# Fitting a minibinder to an acidic surface on a halobacterial cupin

A surface rich in carboxylates and small polar side chains is comfortable in water. To occupy it, a binder must displace that water and compensate for the lost hydrogen bonds, with little exposed hydrocarbon to help. This was the problem posed by a cupin from Halobacteria, where the site ran across several strands and the acidic loops beside them.

Target sequence: MADSTEVDELVVTELSDTNSTAVEAGRTESVDLSDVSVTRATKEPEWGTDGDRGGAEPDYCQNAHDIYVVSGTLGLELDDGTRTEITAGCAATIPPGHSGWTVGDERLVYLEFDPSE

The starting design, a helical minibinder of 90 residues: SEEAKEIFRRVMAKGRKEFKNNQAWQLFKMINEYVGARRIGKIIREFSEEEMEEEIRREFYKYVLEPEKTEDVLERIIEIFKEVREEVRQ

In silico complex, binder last:
């Protein structure tokens, strides 16, 4: 292990309207912590393949994601044809080559985690 | 195509270096994911610089509901696309 950042201060910040962006079929809220950033994504039932596709179709999204589903269900298709659903309480690493949507009539809420730069 | 995927990776890499704030980074990431690698590749390879700028603005305004709050992010996205376009055409 060549290096690691030492965290020695308490950082508390709130996901709120001041760090929020309204987008088609949803909203995202982002904050920066010391070594990680947190985004809360709220996606309406129409998000994805049947209305707001998220821009990945017919191209699958080429970014990786690390997420935790707070509520609702994330539908997921990988570029090898695999389909799965990720439900509330699950954490997941989603590899490049995927497409996503909100399953059913319940609003999808998930957190996404990124390293701070 | 593999060419389109490579262009997408270049765009994301430049955005990762450009956007230090997570809110700006997430917006950049979201727009590129919504447009998709195939269309991004087409825009960069086939559009004139002016056509590319117009298309990026159209996509941005389609997905971002309060664009006046993020105008500087949009301009920086456009600059990234211009840089990649120049690199691809060399």
């Amino acid at each position: 292990m060549a290096d690691s950042t030492e965290v020695d201060e308490l950082v508390v910040t709130e996901l709120s309207d001041t760090n929020s962006t309204a987008v088609e079929a949803g909203r995202t809220e982002s904050v920066d912590l010391s070594d990680v950033s947190v985004t809360r994504a709220t996606k309406e039932p129409e998000w994805g393949t049947d209305g707001d596709r998220g821009g990945a179709e017919p191209d699958y999204c080429q970014n990786a994601h690390d997420i935790y589903v707070v509520s609702g269900t994330l539908g997921l298709e990988l570029d090898d044809g695999t389909r799965t659903e990720i439900t509330a309480g699950c954490a997941a690493t989603i590899p490049p080559g995927h497409s996503g949507w909100t399953v059913g009539d319940e609003r999808l809420v998930y957190l996404e985690f990124d390293p701070s730069e | 195509s593999e060419e389109a995927k490579e262009i997408f990776r270049r765009v994301m890499a430049k955005g990762r270096k450009e956007f230090k704030n997570n809110q700006a980074w997430q917006l950049f990431k979201m727009i590129n994911e919504y447009v998709g690698a195939r269309r991004i590749g087409k825009i960069i390879r086939e559009f004139s610089e002016e056509e590319m700028e117009e298309e990026i603005r159209r996509e941005f305004y389609k997905y971002v509901l309060e664009p006046e709050k993020t105008e500087d992010v949009l301009e920086r996205i456009i600059e990234i696309f211009k840089e990649v376009r120049e690199e691809v055409r060399q």

All structures and binding outcomes here came from computation rather than experiment. Each mutant was made from, and compared with, the best design so far, called the incumbent. Substitutions always refer to the binder, and the target's residues are identified as such.

## 1. R16H

In the starting design, R16 on helix 1 hydrogen-bonded to the backbone of target P115 and lay against target E117. In silico, the R16H mutant's affinity declined relative to the incumbent. No reliable bound arrangement emerged, so the histidine's contacts were unknown. Being shorter than arginine and mostly uncharged, it was probably ill suited to reaching the target's acidic tail.

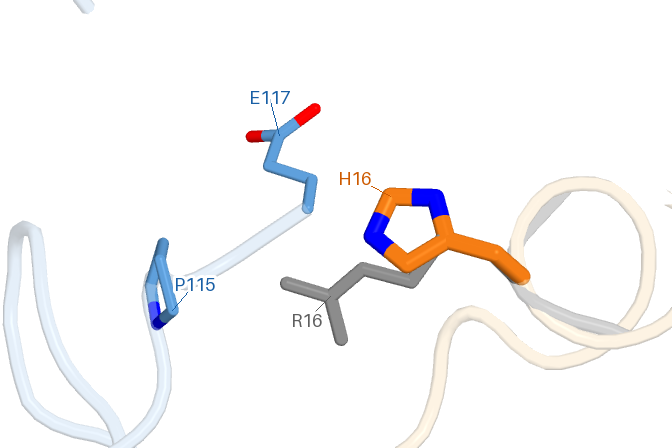
R16H beside target P115 and E117, with the old side chain in gray, the new one in orange and target residues in blue. Dashes in these pictures mark polar contacts in a single prediction; the text counts only contacts that most of the models share.

## 2. R16V

Valine replaced the same arginine, the partner of target P115 and E117. Owing to R16V, the modelled complex weakened. Its geometry was again uncertain, but a short hydrocarbon side chain cannot donate a hydrogen bond or complement a negative charge, and either loss could have mattered.

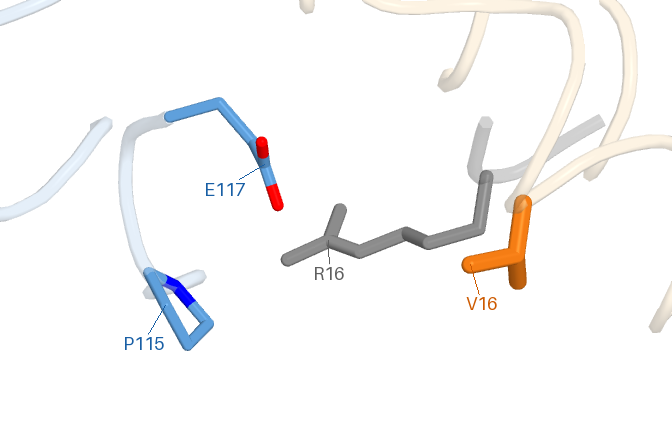
R16V with target P115 and E117.

## 3. G36T and L65V

Two loop residues changed together. G36 had only grazed target D59, whereas L65 had formed a backbone-to-backbone hydrogen bond with target A22 and rested on target A22 and V23. The model suggested that G36T with L65V hindered recognition of the target, and it could not place the mutant with confidence. Both new residues branch close to the backbone and might have strained their loops, but their effects could not be separated.

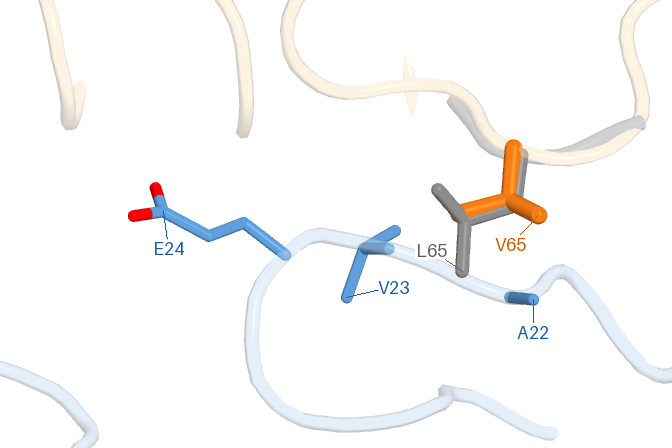
L65V with target A22, V23 and E24.

## 4. K5T

K5, on helix 1, made only glancing contact with target Q62. The predicted effect of K5T was roughly neutral for binding, and the substitution was not carried forward. Threonine had no consistent contact with the target, suggesting that the lysine's light touch had contributed little.

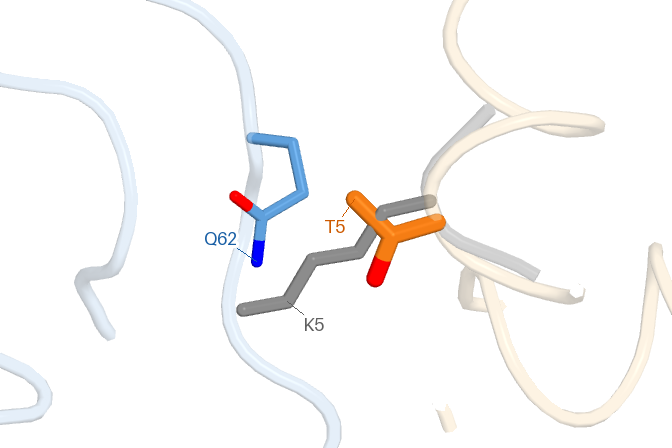
K5T with target Q62.

## 5. G36Y

This time the loop glycine near target D59 changed alone, to tyrosine. Given G36Y, the mutant was expected to fall short of the incumbent in binding the target. There was no trustworthy complex to inspect. The ring may have lacked room, or the turn between helices may have needed backbone angles that glycine adopts most easily.

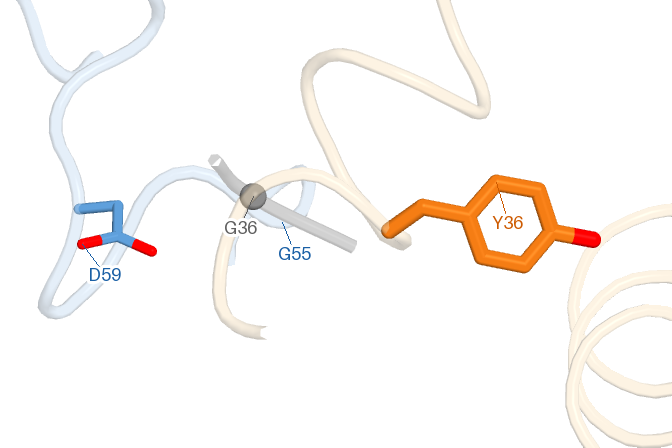
G36Y, laid onto the earlier design's pose, with target G55 and D59.

## 6. L65N

Asparagine replaced the leucine that paired its backbone with target A22 and leaned on target A22 and V23. Swapping in L65N left a weaker predicted binder, with no well-defined position on the target. The nonpolar contact may have suffered, although asparagine's different backbone preferences could equally have disturbed the loop.

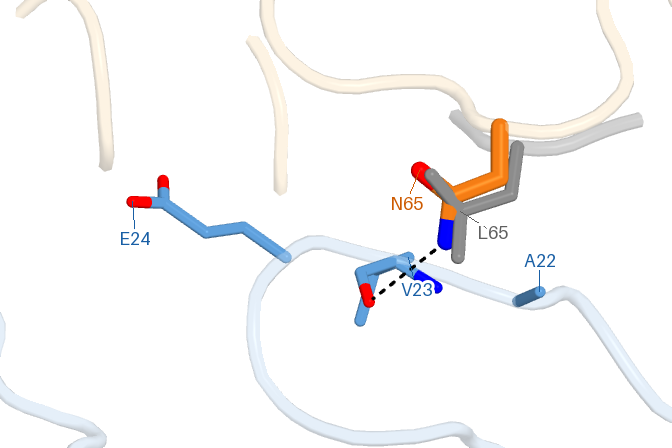
L65N with target A22, V23 and E24.

## 7. E33Y and V64A

E33 on helix 2 sat against target C61 and N63 and hydrogen-bonded to the latter, while the binder's loop residue V64 brushed target T21 and A22. With E33Y and V64A together, computed affinity fell below the incumbent's. The new contacts could not be established. A bulky ring might have disrupted the polar fit at target N63, but trimming the valine could also have contributed.

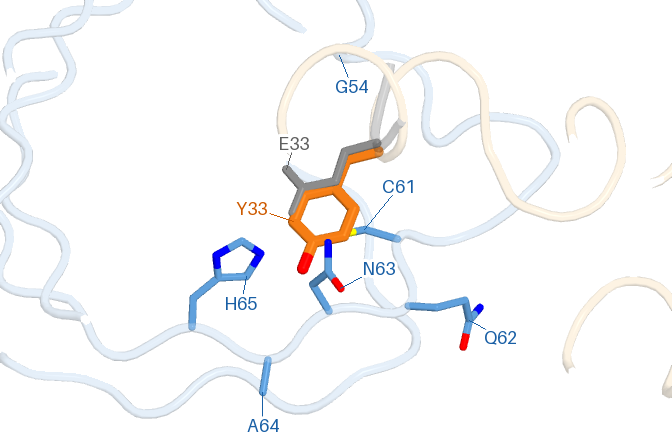
E33Y, laid onto the earlier design's pose, with target residues including C61, Q62, N63 and H65.

## 8. Q26K

Q26, on helix 2, lay against target T39 and hydrogen-bonded to target D114. With Q26K, the complex was predicted to weaken, and its structure remained unsettled. Lysine might seem a natural partner for an acidic surface, but charge helps only when the geometry fits. Here it may have been too long, or been repelled by the binder's own K29 a helical turn away.

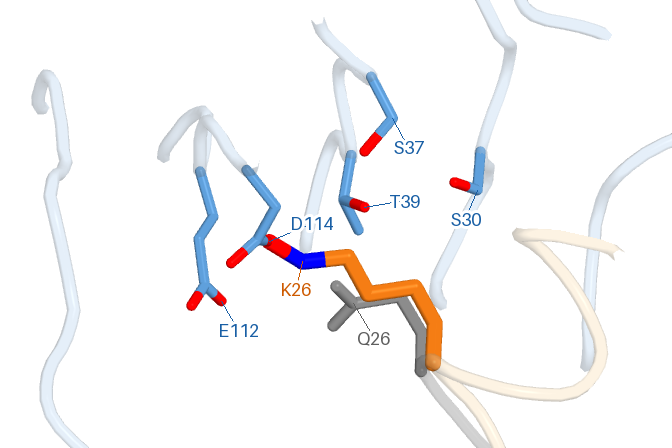
Q26K with target S30, S37, T39, E112 and D114.

## 9. Q26T and K29L

This mutant changed both Q26, the partner of target T39 and D114, and K29, which touched target N63 and formed salt bridges with target E112 and D114. The calculations suggested that Q26T with K29L impaired recognition, and they gave no dependable binding mode. Leucine cannot form salt bridges and could have left the target's carboxylates uncompensated, though threonine's shorter reach was another possible cause.

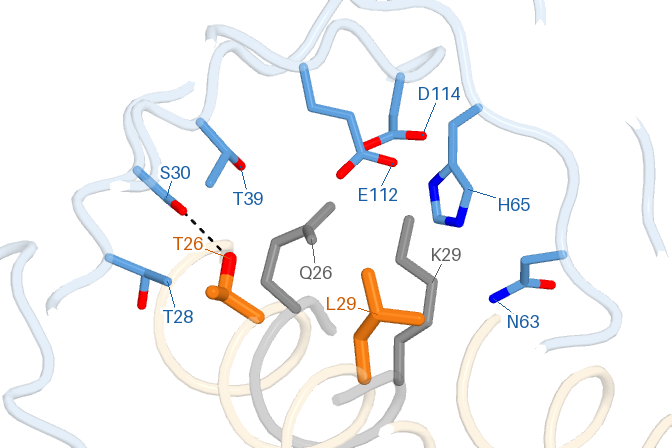
Q26T and K29L with target residues including T39, N63, E112 and D114.

## 10. G36N

Asparagine took the place of the glycine that skimmed target D59. The computed effect of G36N was unfavorable for binding, and the mutant's placement was unclear. Asparagine often tolerates the unusual backbone angles of turns, so this result, alongside G36Y, hinted at a need for glycine's particular flexibility or small size.

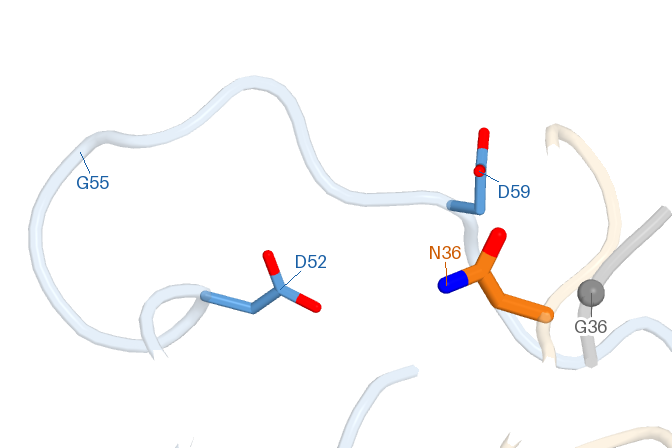
G36N with target D52, G55 and D59.

## 11. R16K

Lysine replaced the arginine that reached target P115 and E117. Given R16K, the mutant was expected to bind about as well as the incumbent, which stayed in place. The lysine still lay against target E117 but lacked the hydrogen bond to target P115. Compared with histidine and valine, it suggested that length and positive charge mattered more than that particular bond.

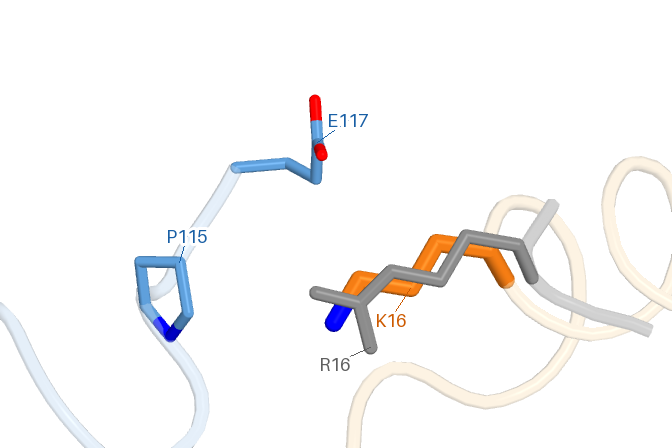
R16K with target P115 and E117.

## 12. Q23S and L65E

Q23 on helix 2 rested on target N19, and L65 lay along target A22 and V23. Swapping in Q23S and L65E left the design a poorer binder in the prediction, without a credible docked structure. Serine may have been too short to reach target N19, but this mutant alone could not assign the loss to either substitution.

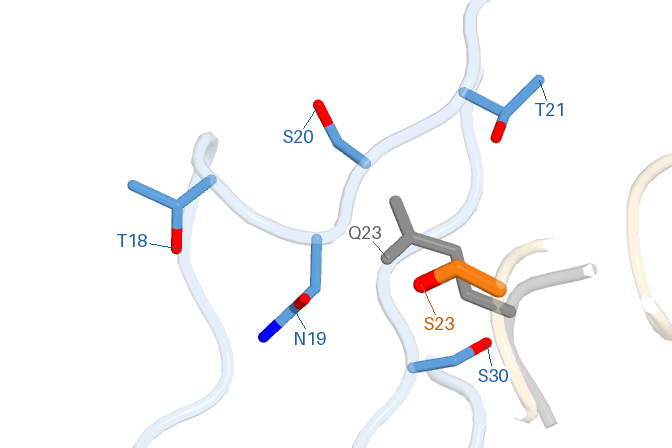
Q23S with target T18, N19, S20, T21 and S30.

## 13. N22A and L65E

Binder N22, on helix 2, touched target S37 and hydrogen-bonded to target T39, while L65 held its backbone bond to target A22. In silico, the affinity of the mutant carrying N22A and L65E improved over the incumbent, and both substitutions were carried forward.

The binder's new A22 nestled against target S30, V31 and D32, with a backbone hydrogen bond to that aspartate. E65 kept the backbone pairing and contact with target A22, while binder Q26 lost its hydrogen bond to target D114. The small alanine may have let the helix settle against a different strand, although the paired change did not establish which substitution helped.

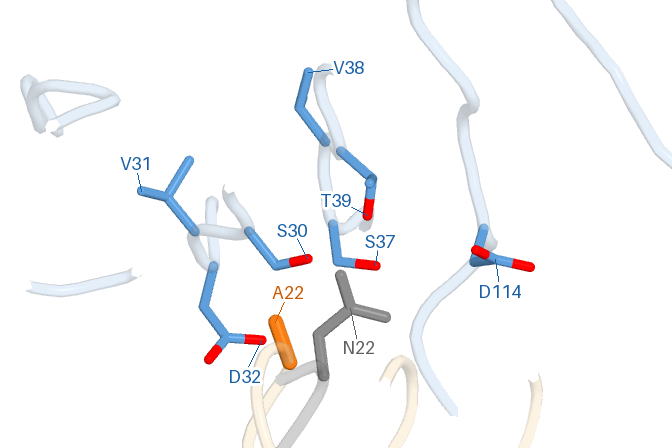
N22A with target residues including S30, V31, D32, S37 and T39.

## 14. V35I

V35, at the end of helix 2, scarcely reached target D59. Owing to V35I, the modelled complex strengthened greatly, and this mutant became the incumbent.

Isoleucine made the same marginal contact. Elsewhere, binder M30 moved from target V23 to target T28, and binder Y63 came to rest on target V23. The isoleucine's own contacts did not explain so large a gain. Its extra carbon perhaps improved packing within the binder and adjusted how the helices met the target.

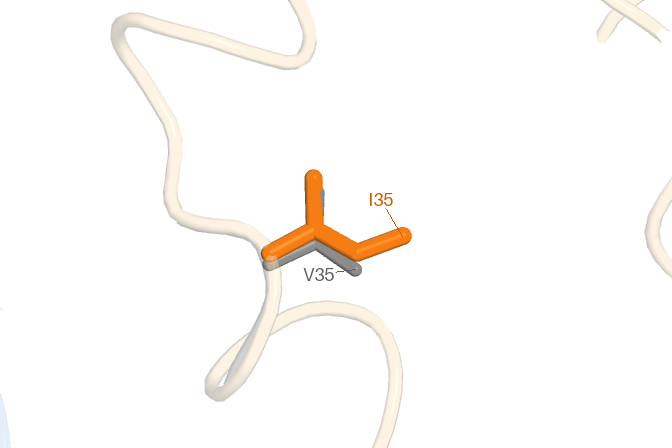
V35I, with no target residue close enough to be drawn.

## 15. Q26A

In the incumbent, Q26 both touched and hydrogen-bonded to target T39. The model suggested that Q26A hindered recognition of the target.

Alanine only grazed target S30 and T39. Binder M30 slipped from target T28 back to V23, and binder Y63 lost its contact with that valine. Binder W25 gained a contact with target D114, and binder Y34 a hydrogen bond to target K43, but these apparently did not compensate. Glutamine's reach and amide group probably helped hold the helix in register.

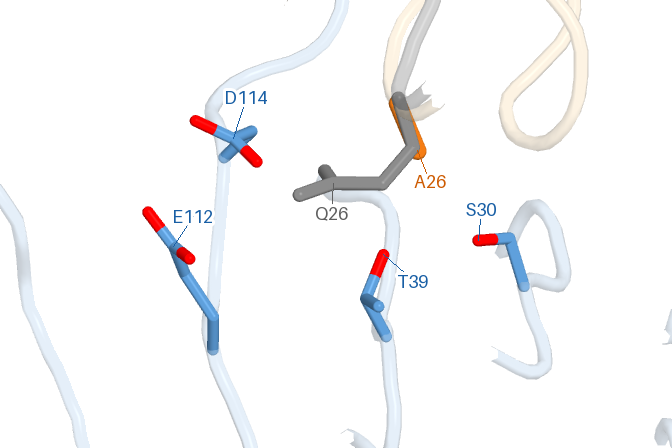
Q26A with target S30, T39, E112 and D114.

## 16. A37F

A37, on helix 3, made a backbone hydrogen bond to target D59. The predicted effect of A37F was favorable for binding, and the mutant became the incumbent.

Phenylalanine kept that bond and spread its ring against target D59, Y60 and Q62. Binder R16 gained a salt bridge with target E117 and binder Q23 a hydrogen bond to target T21, while binder R38 lost its backbone bond to target D59. Even a polar loop offers carbon surface, and covering it likely contributed to the gain.

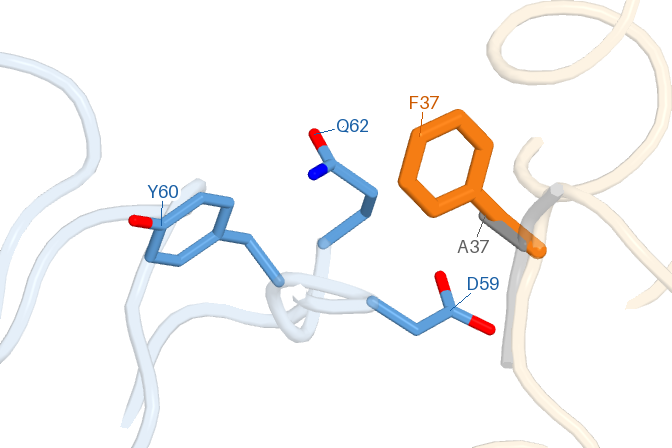
A37F with target D59, Y60 and Q62.

## 17. E65L

E65 now paired its backbone with target A22 and touched target A22 and V23. Given E65L, which restored the original leucine, the mutant was expected to roughly equal the incumbent in binding. Glutamate was retained.

Leucine made the same contacts, consistent with an interaction carried largely by the backbone. This pointed to N22A as the likelier source of the gain in mutant 13, and Q23S of the loss in mutant 12, although the surrounding sequence had since changed. It also made polarity alone a poor explanation for L65N.

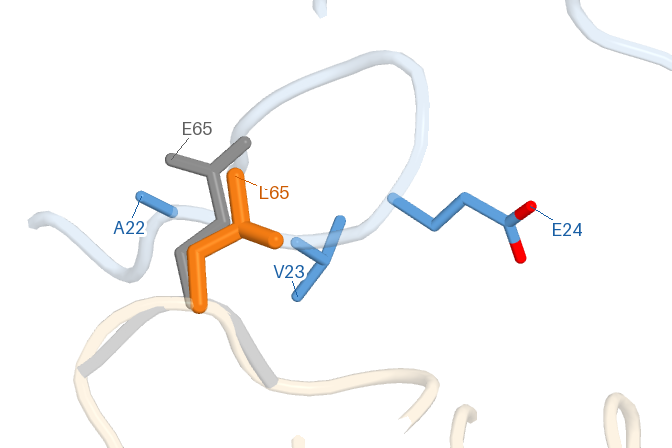
E65L with target A22, V23 and E24.

## 18. M12L

M12, on helix 1, had only a faint contact with target N63. Swapping in M12L left a far weaker predicted binder. Leucine touched that asparagine just as lightly, but binder F8, a turn away, lost its packing against it. The flexible, unbranched methionine may have supported F8 in a way that leucine could not, though this small visible change hardly accounted for the size of the loss.

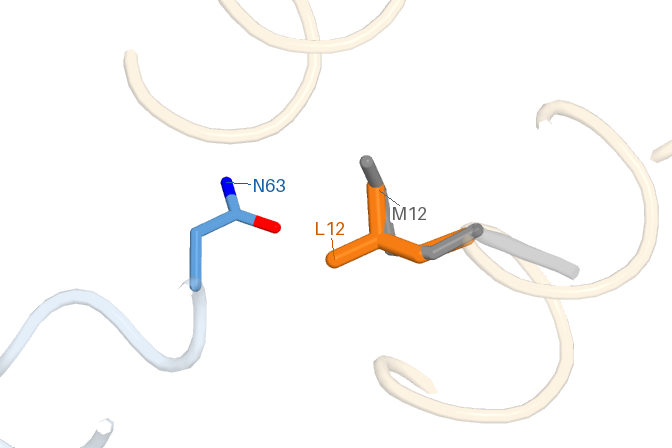
M12L with target N63.

## 19. F37G

F37 covered target D59, Y60 and Q62 and made a backbone hydrogen bond to the aspartate. In silico, the F37G mutant's affinity fell far below the incumbent's.

Glycine merely brushed target Y60 and Q62, and the backbone bond disappeared. Binder Y34 lost a hydrogen bond to target E24, binder Y63 left target V23, and binder M30 shifted from target T28 to V23. Removing the ring probably cost direct packing, while glycine's flexibility may also have loosened helix 3.

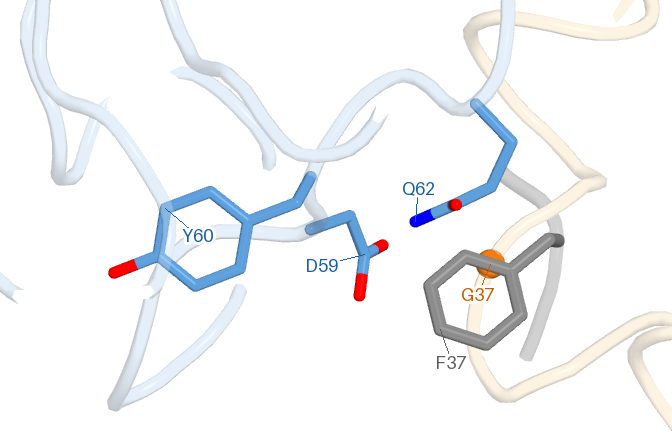
F37G with target D59, Y60 and Q62.

## The final design

The overall best was mutant 16, which carried N22A, V35I, A37F and L65E. It was predicted to bind far better than the starting design, and its interface was modelled with confidence.

Final sequence: SEEAKEIFRRVMAKGRKEFKNAQAWQLFKMINEYIGFRRIGKIIREFSEEEMEEEIRREFYKYVEEPEKTEDVLERIIEIFKEVREEVRQ

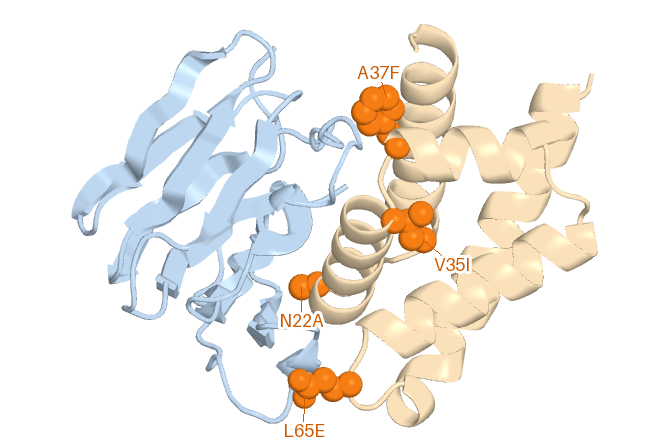
The whole final complex, with the target in pale blue, the binder in pale orange and the side chains that differ from the start as orange spheres.

## What this target wants from a binder

Along helix 2, the predictions favored closely fitted polar contacts: glutamine at binder position 26 for target T39, probably glutamine at 23 for target N19 to T21, and probably a small alanine at 22 against target S30 to D32. The best design also kept K29 bridging target E112 and D114, and E33 bonded to target N63, although neither was changed alone. At binder position 16, a long, positive side chain, arginine or lysine, suited target E117.

Near the target loop from D59 to N63, the predictions favored phenylalanine at binder position 37, preceded by isoleucine at 35 and glycine at 36, with methionine at 12 beside F8. Positions 12, 35 and 36 mattered despite hardly meeting the target. On the strand side, binder Y63 and residue 65 paired their backbones with target E24 and A22, and either glutamate or leucine served at 65.

The predictions argued against histidine or valine at binder position 16, lysine or alanine at 26, leucine at 12, asparagine at 65, glycine at 37 and the larger residues tried at 36. Overall, they favored positive charge only where it fitted, an aromatic ring against the target's loop, and preservation of the residues that appeared to hold those contacts in place.